Student: The target is an orphan lipoprotein from Pseudoalteromonas.

Target sequence: MVKPLLSVFSLIIGLTGCNTSSPSKQDQVDTLSLCEKVEALINSAPSGFEPLKGAQTSTPFLTSWQAKAHLVGKQCQISNYSTGSTGYHCEQNFSSENLASHVFDTSKHLVESCLSTEWKAVKKKNTLQFSKAAQSPTLSLSKHDTFDKNKPWQVKLEISQ

Starting binder: SEEEDERAEKLIKELRKALRDFRDKIDSPDFNPKKRQKIIQRFLKLYEKYSSIKFSDEAHIRAVENNFVKFSKYIEAN

Predicted structure:
Amino acid sequence: MVKPLLSVFSLIIGLTGCNTSSPSKQDQVDTLSLCEKVEALINSAPSGFEPLKGAQTSTPFLTSWQAKAHLVGKQCQISNYSTGSTGYHCEQNFSSENLASHVFDTSKHLVESCLSTEWKAVKKKNTLQFSKAAQSPTLSLSKHDTFDKNKPWQVKLEISQ
Amino acid sequence: SEEEDERAEKLIKELRKALRDFRDKIDSPDFNPKKRQKIIQRFLKLYEKYSSIKFSDEAHIRAVENNFVKFSKYIEAN
Repeated sequence: MVKPLLSVFSLIIGLTGCNTSSPSKQDQVDTLSLCEKVEALINSAPSGFEPLKGAQTSTPFLTSWQAKAHLVGKQCQISNYSTGSTGYHCEQNFSSENLASHVFDTSKHLVESCLSTEWKAVKKKNTLQFSKAAQSPTLSLSKHDTFDKNKPWQVKLEISQ
Repeated sequence: SEEEDERAEKLIKELRKALRDFRDKIDSPDFNPKKRQKIIQRFLKLYEKYSSIKFSDEAHIRAVENNFVKFSKYIEAN
């Protein structure tokens, strides 16, 4: 258990359930670096993102939850689809195409910096898709239009098993 | 397949157009329960169309279902 300076002080206190001040699960996710969030999503995908599920936001069409990890804006959901599969998606809307394109490029570079060289990127229309192996999730970064007149441009990140 | 991609894109565009039309009608002074019901019927027809299309690629299914959820939530809010 390699920890920063705070970890060292914990060891001194001697160890019998002395998690005197644990942040809430949402607060713990909020303090993660962006790459740590990417890793948490990848590692939890086989469980359907179970540790990252927040409040349930289901509709008659889909069971879904707010996602605790935010990577592209704060509109992030975990959804169970009709196939039985579960996916994470996070999106942000923009008032200009240029701003959406810059955020797409920034998000692309961020994801690339978090992923090892084993991940391969494939471009398909408006989507850049990252995959590694059949057992690993797929990450997809895409641009879309939206129905919002004020913010008609969208960047979306999806992670699916 | 490219054919399945085109079907998914077409359905998503139809859903987004229906949703934009609803958004535009909500603020109209002549919006009323009968016009709202027509929008719900358009939504249900698009869902029936989706149910009749066989998609094999889960990415297409996710994209379409996410758009149905957005439309459903917008109907409930308005």

Tutor: All structures and binding changes here are computed predictions, not measurements.

Student: What does the binder swap R20L do?

Tutor: It is predicted to be harmless, so the start remains the reference, the best design so far, on which each step builds. Binder Arg20 rests against target Phe147, whereas leucine finds no steady partner. Binder Tyr74 also leaves that ring, so both contacts seem dispensable.

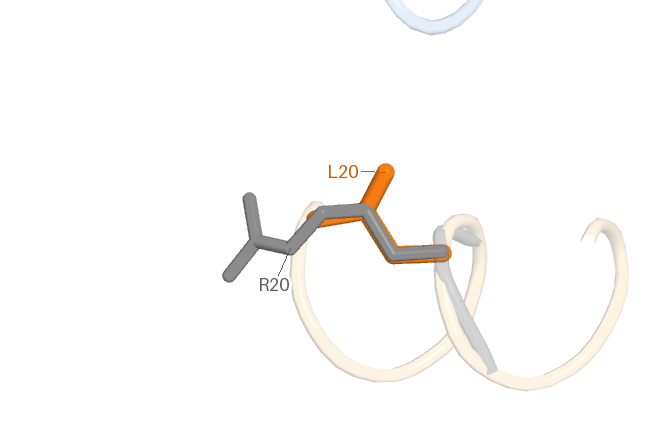
R20L, with the old binder overlaid on the new pose, old side chain gray and new orange; target residues, blue in close-ups, are too distant to appear here. Dashes in these pictures mark polar contacts in a single prediction; the text counts only contacts that most of the models share.

Student: And R23W+Y50T?

Tutor: The predicted effect is neutral. Binder Arg23 hydrogen-bonds to the backbone of target Phe147 but sits near the like-charged Lys149. Tryptophan lies against target Phe147 and Asp148, shedding both bond and repulsion, which may cancel out. On the binder's second helix, position 50 stops grazing target Ser82, and Phe43 leaves target Phe61.

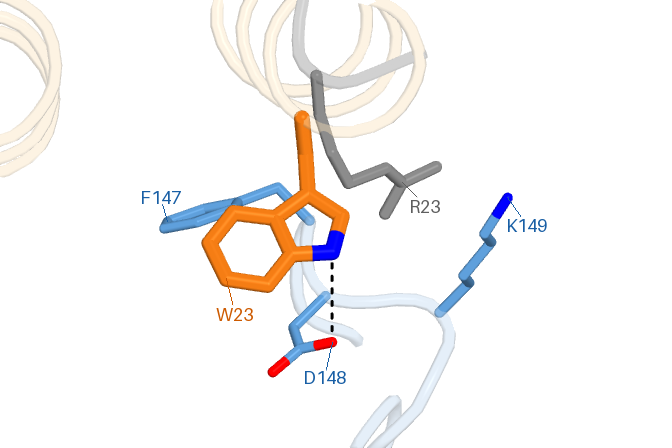
R23W beside target Phe147, Asp148 and Lys149.

Student: How about E9K+R62V?

Tutor: That is computed to be strongly unfavorable. In the reference, binder Glu9 brushes target Lys125, and binder Arg62 leans on target Tyr81. The variant cannot be placed reliably, so its contacts are unknown.

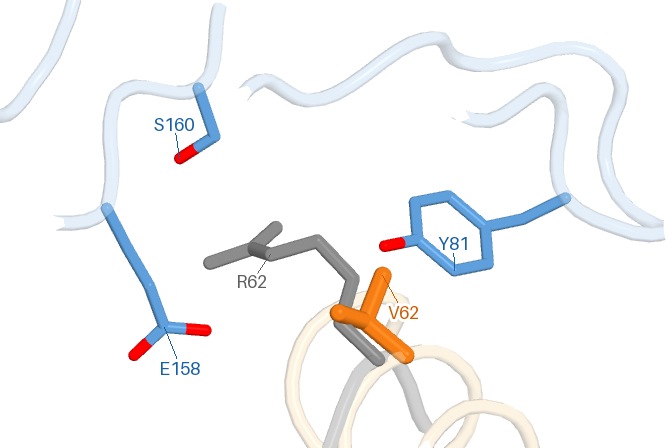
R62V with target Tyr81, Glu158 and Ser160.

Student: What about L19S+R62V?

Tutor: It underperforms badly in silico, again without a dependable pose. Binder Leu19 normally meets target Phe147, and serine offers little nonpolar surface. The shared R62V is suspect, perhaps because valine is short and ill suited to helices, but neither step isolates it.

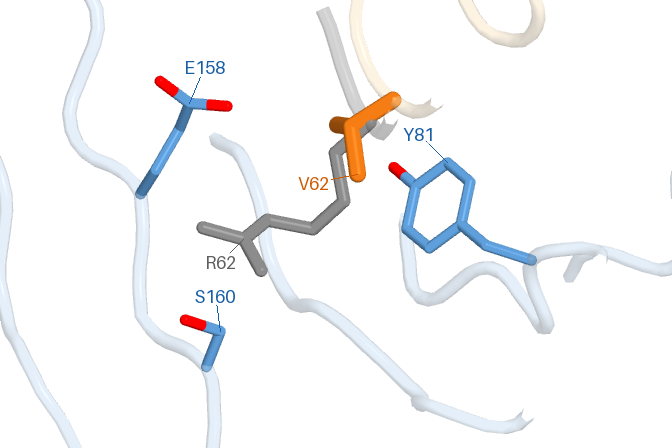
R62V near target Tyr81, Glu158 and Ser160.

Student: What comes of R23A+N66I?

Tutor: It performs like the reference in silico and is not kept. Binder Ala23 only skims target Phe147. Binder Ile66 loses asparagine's hydrogen bond to target Tyr81 but still sits against that ring and His89. New contacts, from binder Arg20 to the target's Thr146 backbone and binder Arg62 to target Glu158, may compensate.

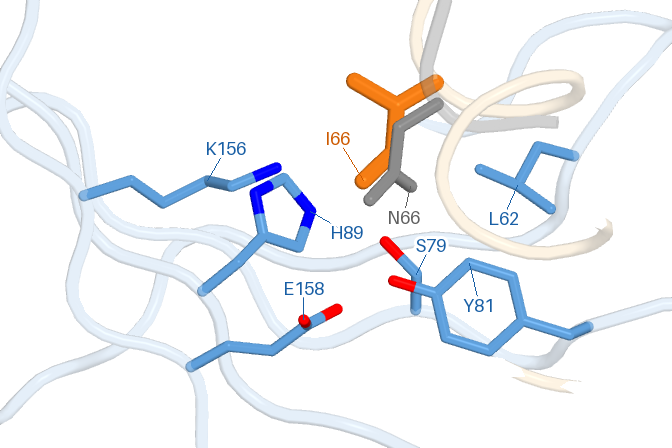
N66I among target Leu62, Tyr81 and His89.

Student: And N66S alone?

Tutor: The predicted effect is sharply negative, and no trustworthy pose emerges. Since isoleucine manages without the hydrogen bond, the likelier problem is size: serine may be too small to fill the space by target Tyr81 and His89.

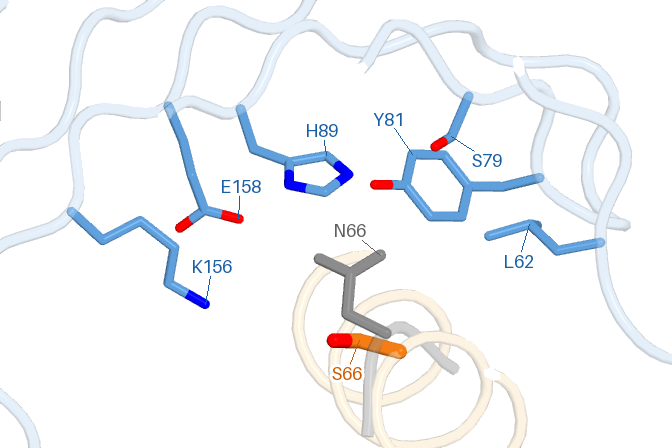
N66S among target Leu62, Tyr81 and His89.

Student: What does R20T+N66S give?

Tutor: It is predicted to be very harmful. With the pose uncertain, there is no telling whether threonine retains binder Arg20's contact with target Phe147, but N66S alone suffices for a large loss.

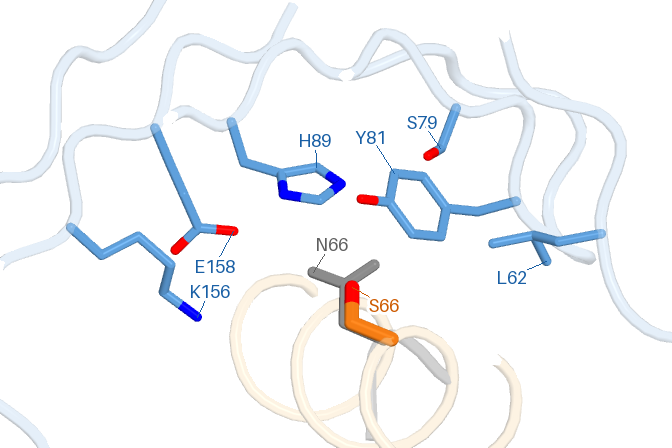
N66S overlaid on the earlier pose, by target Tyr81 and His89.

Student: How does E9N+L19I fare?

Tutor: It is computed to be neutral. Binder Ile19 keeps leucine's contact with target Phe147, suggesting either hydrophobic shape serves, while binder Asn9 gives up a faint touch on target Lys125. Binder Tyr74 leaves target Phe147, and binder Lys70 nears the like-charged target Lys156, at no evident net cost.

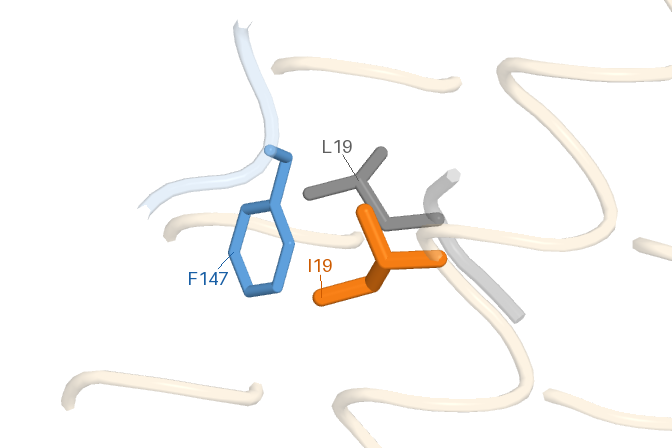
L19I next to target Phe147.

Student: And I61H+Y74F?

Tutor: This pair underperforms in silico. Binder His61 retains isoleucine's contact with target Thr83 and adds a hydrogen bond to target Ser82, while binder position 74 loses target Phe147. That loss is tolerated in other steps, so histidine may fit poorly, but the contacts do not settle it.

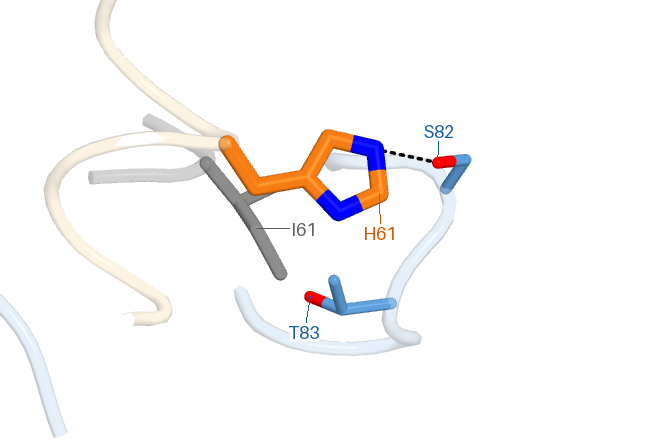
I61H beside target Ser82 and Thr83.

Student: What happens with Y47E+S72N?

Tutor: The predicted effect is negative, with no reliable placement. Binder Tyr47 and Ser72 both lie against target Phe61 in the reference. A charge and a polar amide plausibly make poor neighbors for that ring, though their effects cannot be separated.

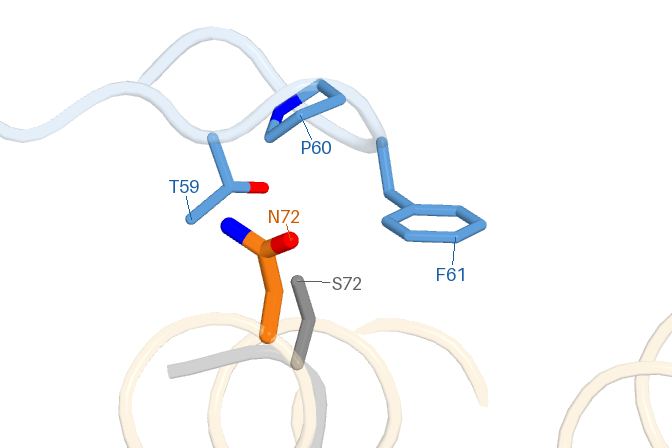
S72N overlaid on the earlier pose, by target Thr59, Pro60 and Phe61.

Student: What about V69S?

Tutor: It outperforms the start by a wide margin in silico and becomes the reference. Like valine, binder Ser69 touches target Leu62, but its hydroxyl also hydrogen-bonds to target Thr59. Binder Lys73 gains contact with target Thr57 and a hydrogen bond to target Gln77. These polar matches apparently outweigh the losses, including binder Asp24's salt bridge to target Lys149.

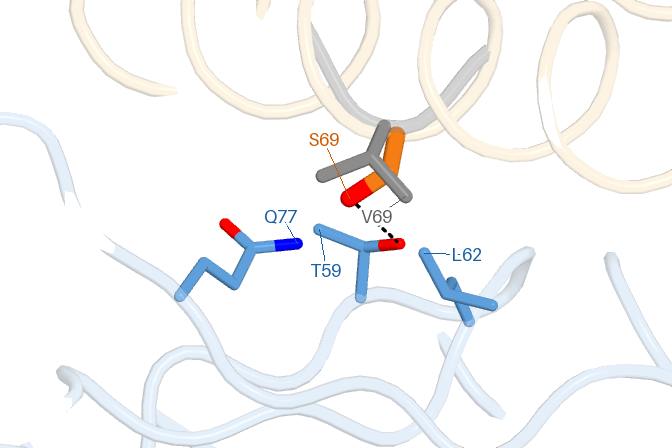
V69S, with the old binder overlaid on the new pose, near target Thr59, Leu62 and Gln77.

Student: And L44Y+K73R?

Tutor: The pair is predicted to be harmless, but is not carried forward. Binder Tyr44 meets target Phe61 as leucine does. Binder Arg73 stays on target Thr59 but drops lysine's hydrogen bonds to target Gln77 and the Thr57 backbone, hinting that these are not the main benefit of V69S.

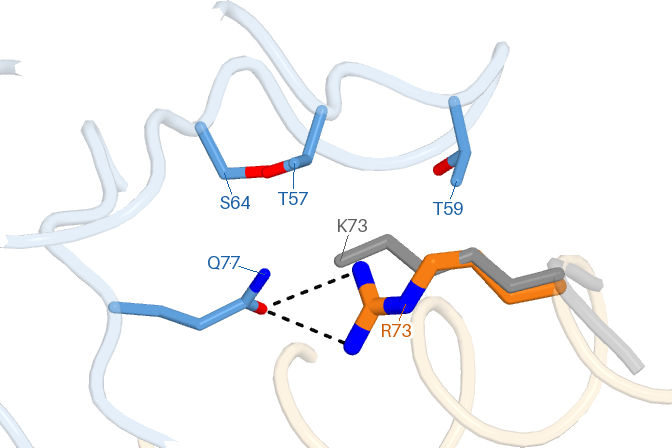
K73R with target Thr57, Thr59, Ser64 and Gln77.

Student: How does R62Y+E65Y do?

Tutor: It ties in silico, so the reference stands, although the pose shifts. Binder Tyr62 trades arginine's salt bridge with target Glu158 for a hydrogen bond to target Gln77 and broader packing around Tyr81 and His89. Binder Tyr65 loses glutamate's hydrogen bonds to target Ser82 and merely grazes target Phe61 and Leu62. Gains and losses seem to balance.

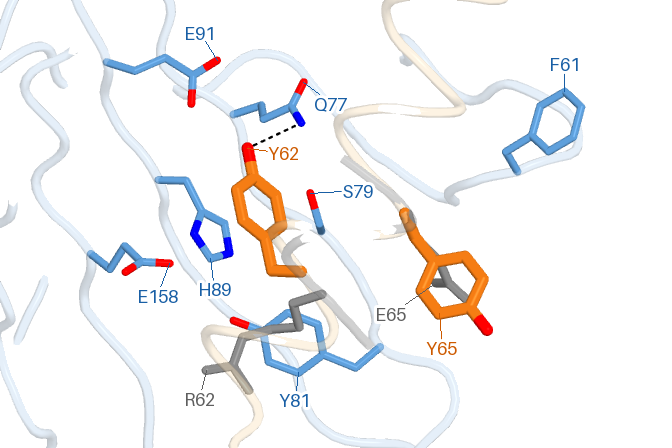
R62Y+E65Y amid target Phe61, Gln77, Tyr81, His89 and Glu158.

Student: What does F68Y+S72M do?

Tutor: It is computed to be favorable and becomes the reference. The partners persist: target Phe61 for binder position 68, and target Thr59 and Phe61 for position 72. Methionine's longer, nonpolar chain may cover them better, and binder Arg23 gains a salt bridge to target Asp148, but neither swap earns sole credit.

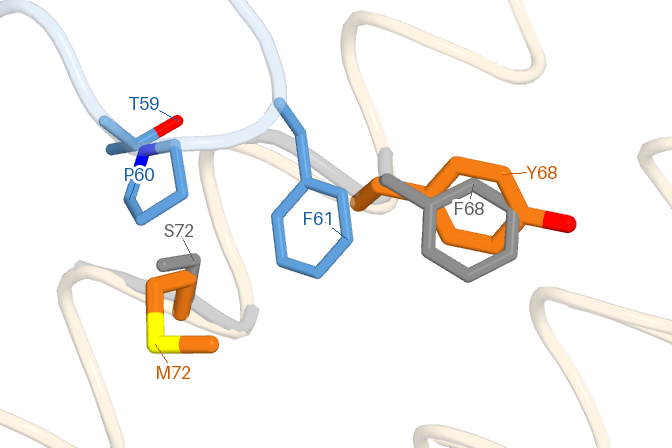
F68Y+S72M by target Thr59, Pro60 and Phe61.

Student: And N66I+Y68F?

Tutor: The predicted effect is positive, making this the reference. Binder position 68 returns to phenylalanine, still against target Phe61. Binder Ile66 sits on target Tyr81 and His89 without asparagine's hydrogen bonds to them. Nonpolar bulk may suit those rings, yet N66I is neutral alongside R23A, so the reversion or the surrounding swaps could matter.

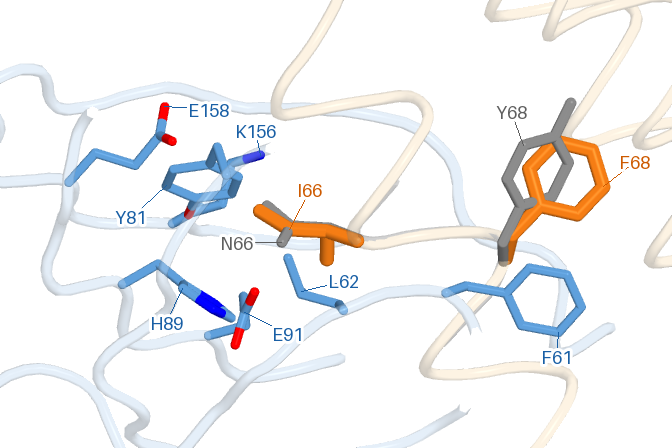
N66I+Y68F, with the old binder overlaid on the new pose, near target Phe61, Tyr81 and His89.

Student: What about F43R+E48K?

Tutor: That is predicted to be harmful and is dropped. Binder Arg43 still reaches target Phe61, but replaces an aromatic neighbor with a charge that may be costly to bury. Binder position 48 loses a light touch on target Leu5, and binder Ser69 sits less snugly against target Thr59.

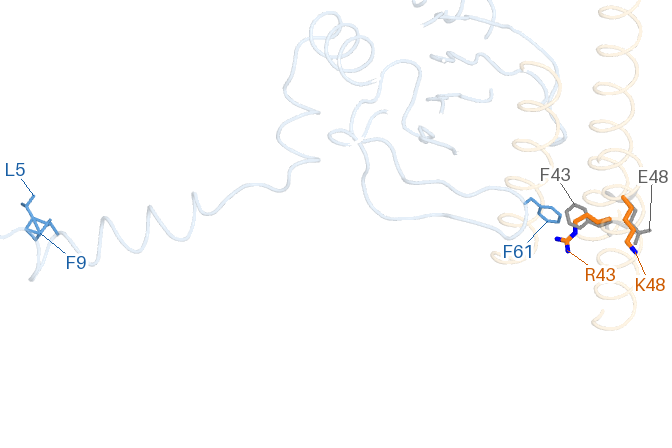
F43R+E48K with target Leu5, Phe9 and Phe61.

Student: How does E6W+L44M turn out?

Tutor: It is computed to be neutral. Binder Trp6 just brushes target Lys125, where glutamate has no lasting contact. Binder position 44 moves from target Phe9 to Phe61, seemingly an even exchange of hydrophobic partners.

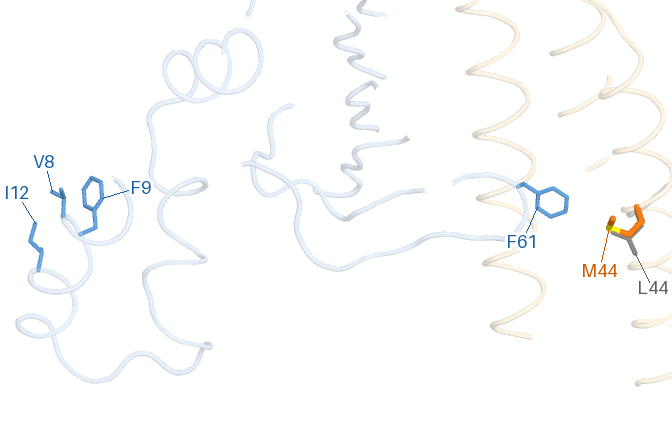
L44M among target Val8, Phe9, Ile12 and Phe61.

Student: And E9D+D24E?

Tutor: The predicted effect is negligible, leaving the reference unchanged. Binder Asp9 loses the salt bridge to target Lys125, and binder Glu24 touches target Lys149 without aspartate's salt bridge. Neither charge pair appears essential.

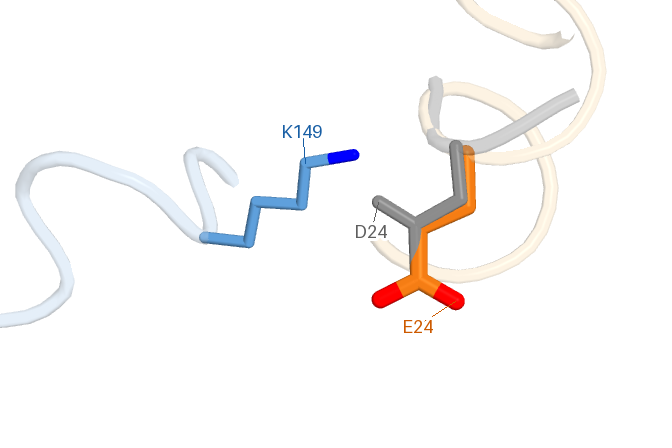
D24E beside target Lys149.

Student: Which design is best overall?

Tutor: The one carrying N66I+V69S+S72M, which greatly outperforms the start in silico and has a confidently predicted interface.

Its sequence: SEEEDERAEKLIKELRKALRDFRDKIDSPDFNPKKRQKIIQRFLKLYEKYSSIKFSDEAHIRAVEINFSKFMKYIEAN

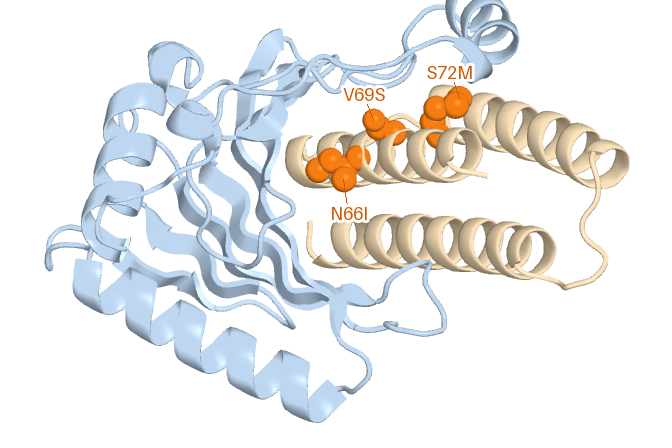
The whole final complex, target pale blue and binder pale orange, with side chains that differ from the start as orange spheres.

Student: So what does this target want from a binder?

Tutor: The predictions favor a closely fitted third helix: a small hydroxyl at binder position 69 for target Thr59, isoleucine or asparagine at 66 for target Tyr81 and His89, and probably methionine at 72 and a large side chain at 62. They also favor keeping binder aromatics at 43, 47 and 68 around target Phe61, and a hydrophobic residue at 19 against target Phe147. The first helix's charged positions look forgiving.

They disfavor serine at binder position 66. Judging only from paired swaps, they also argue against valine at 62, histidine at 61, and charges at 43 or 47 beside target Phe61.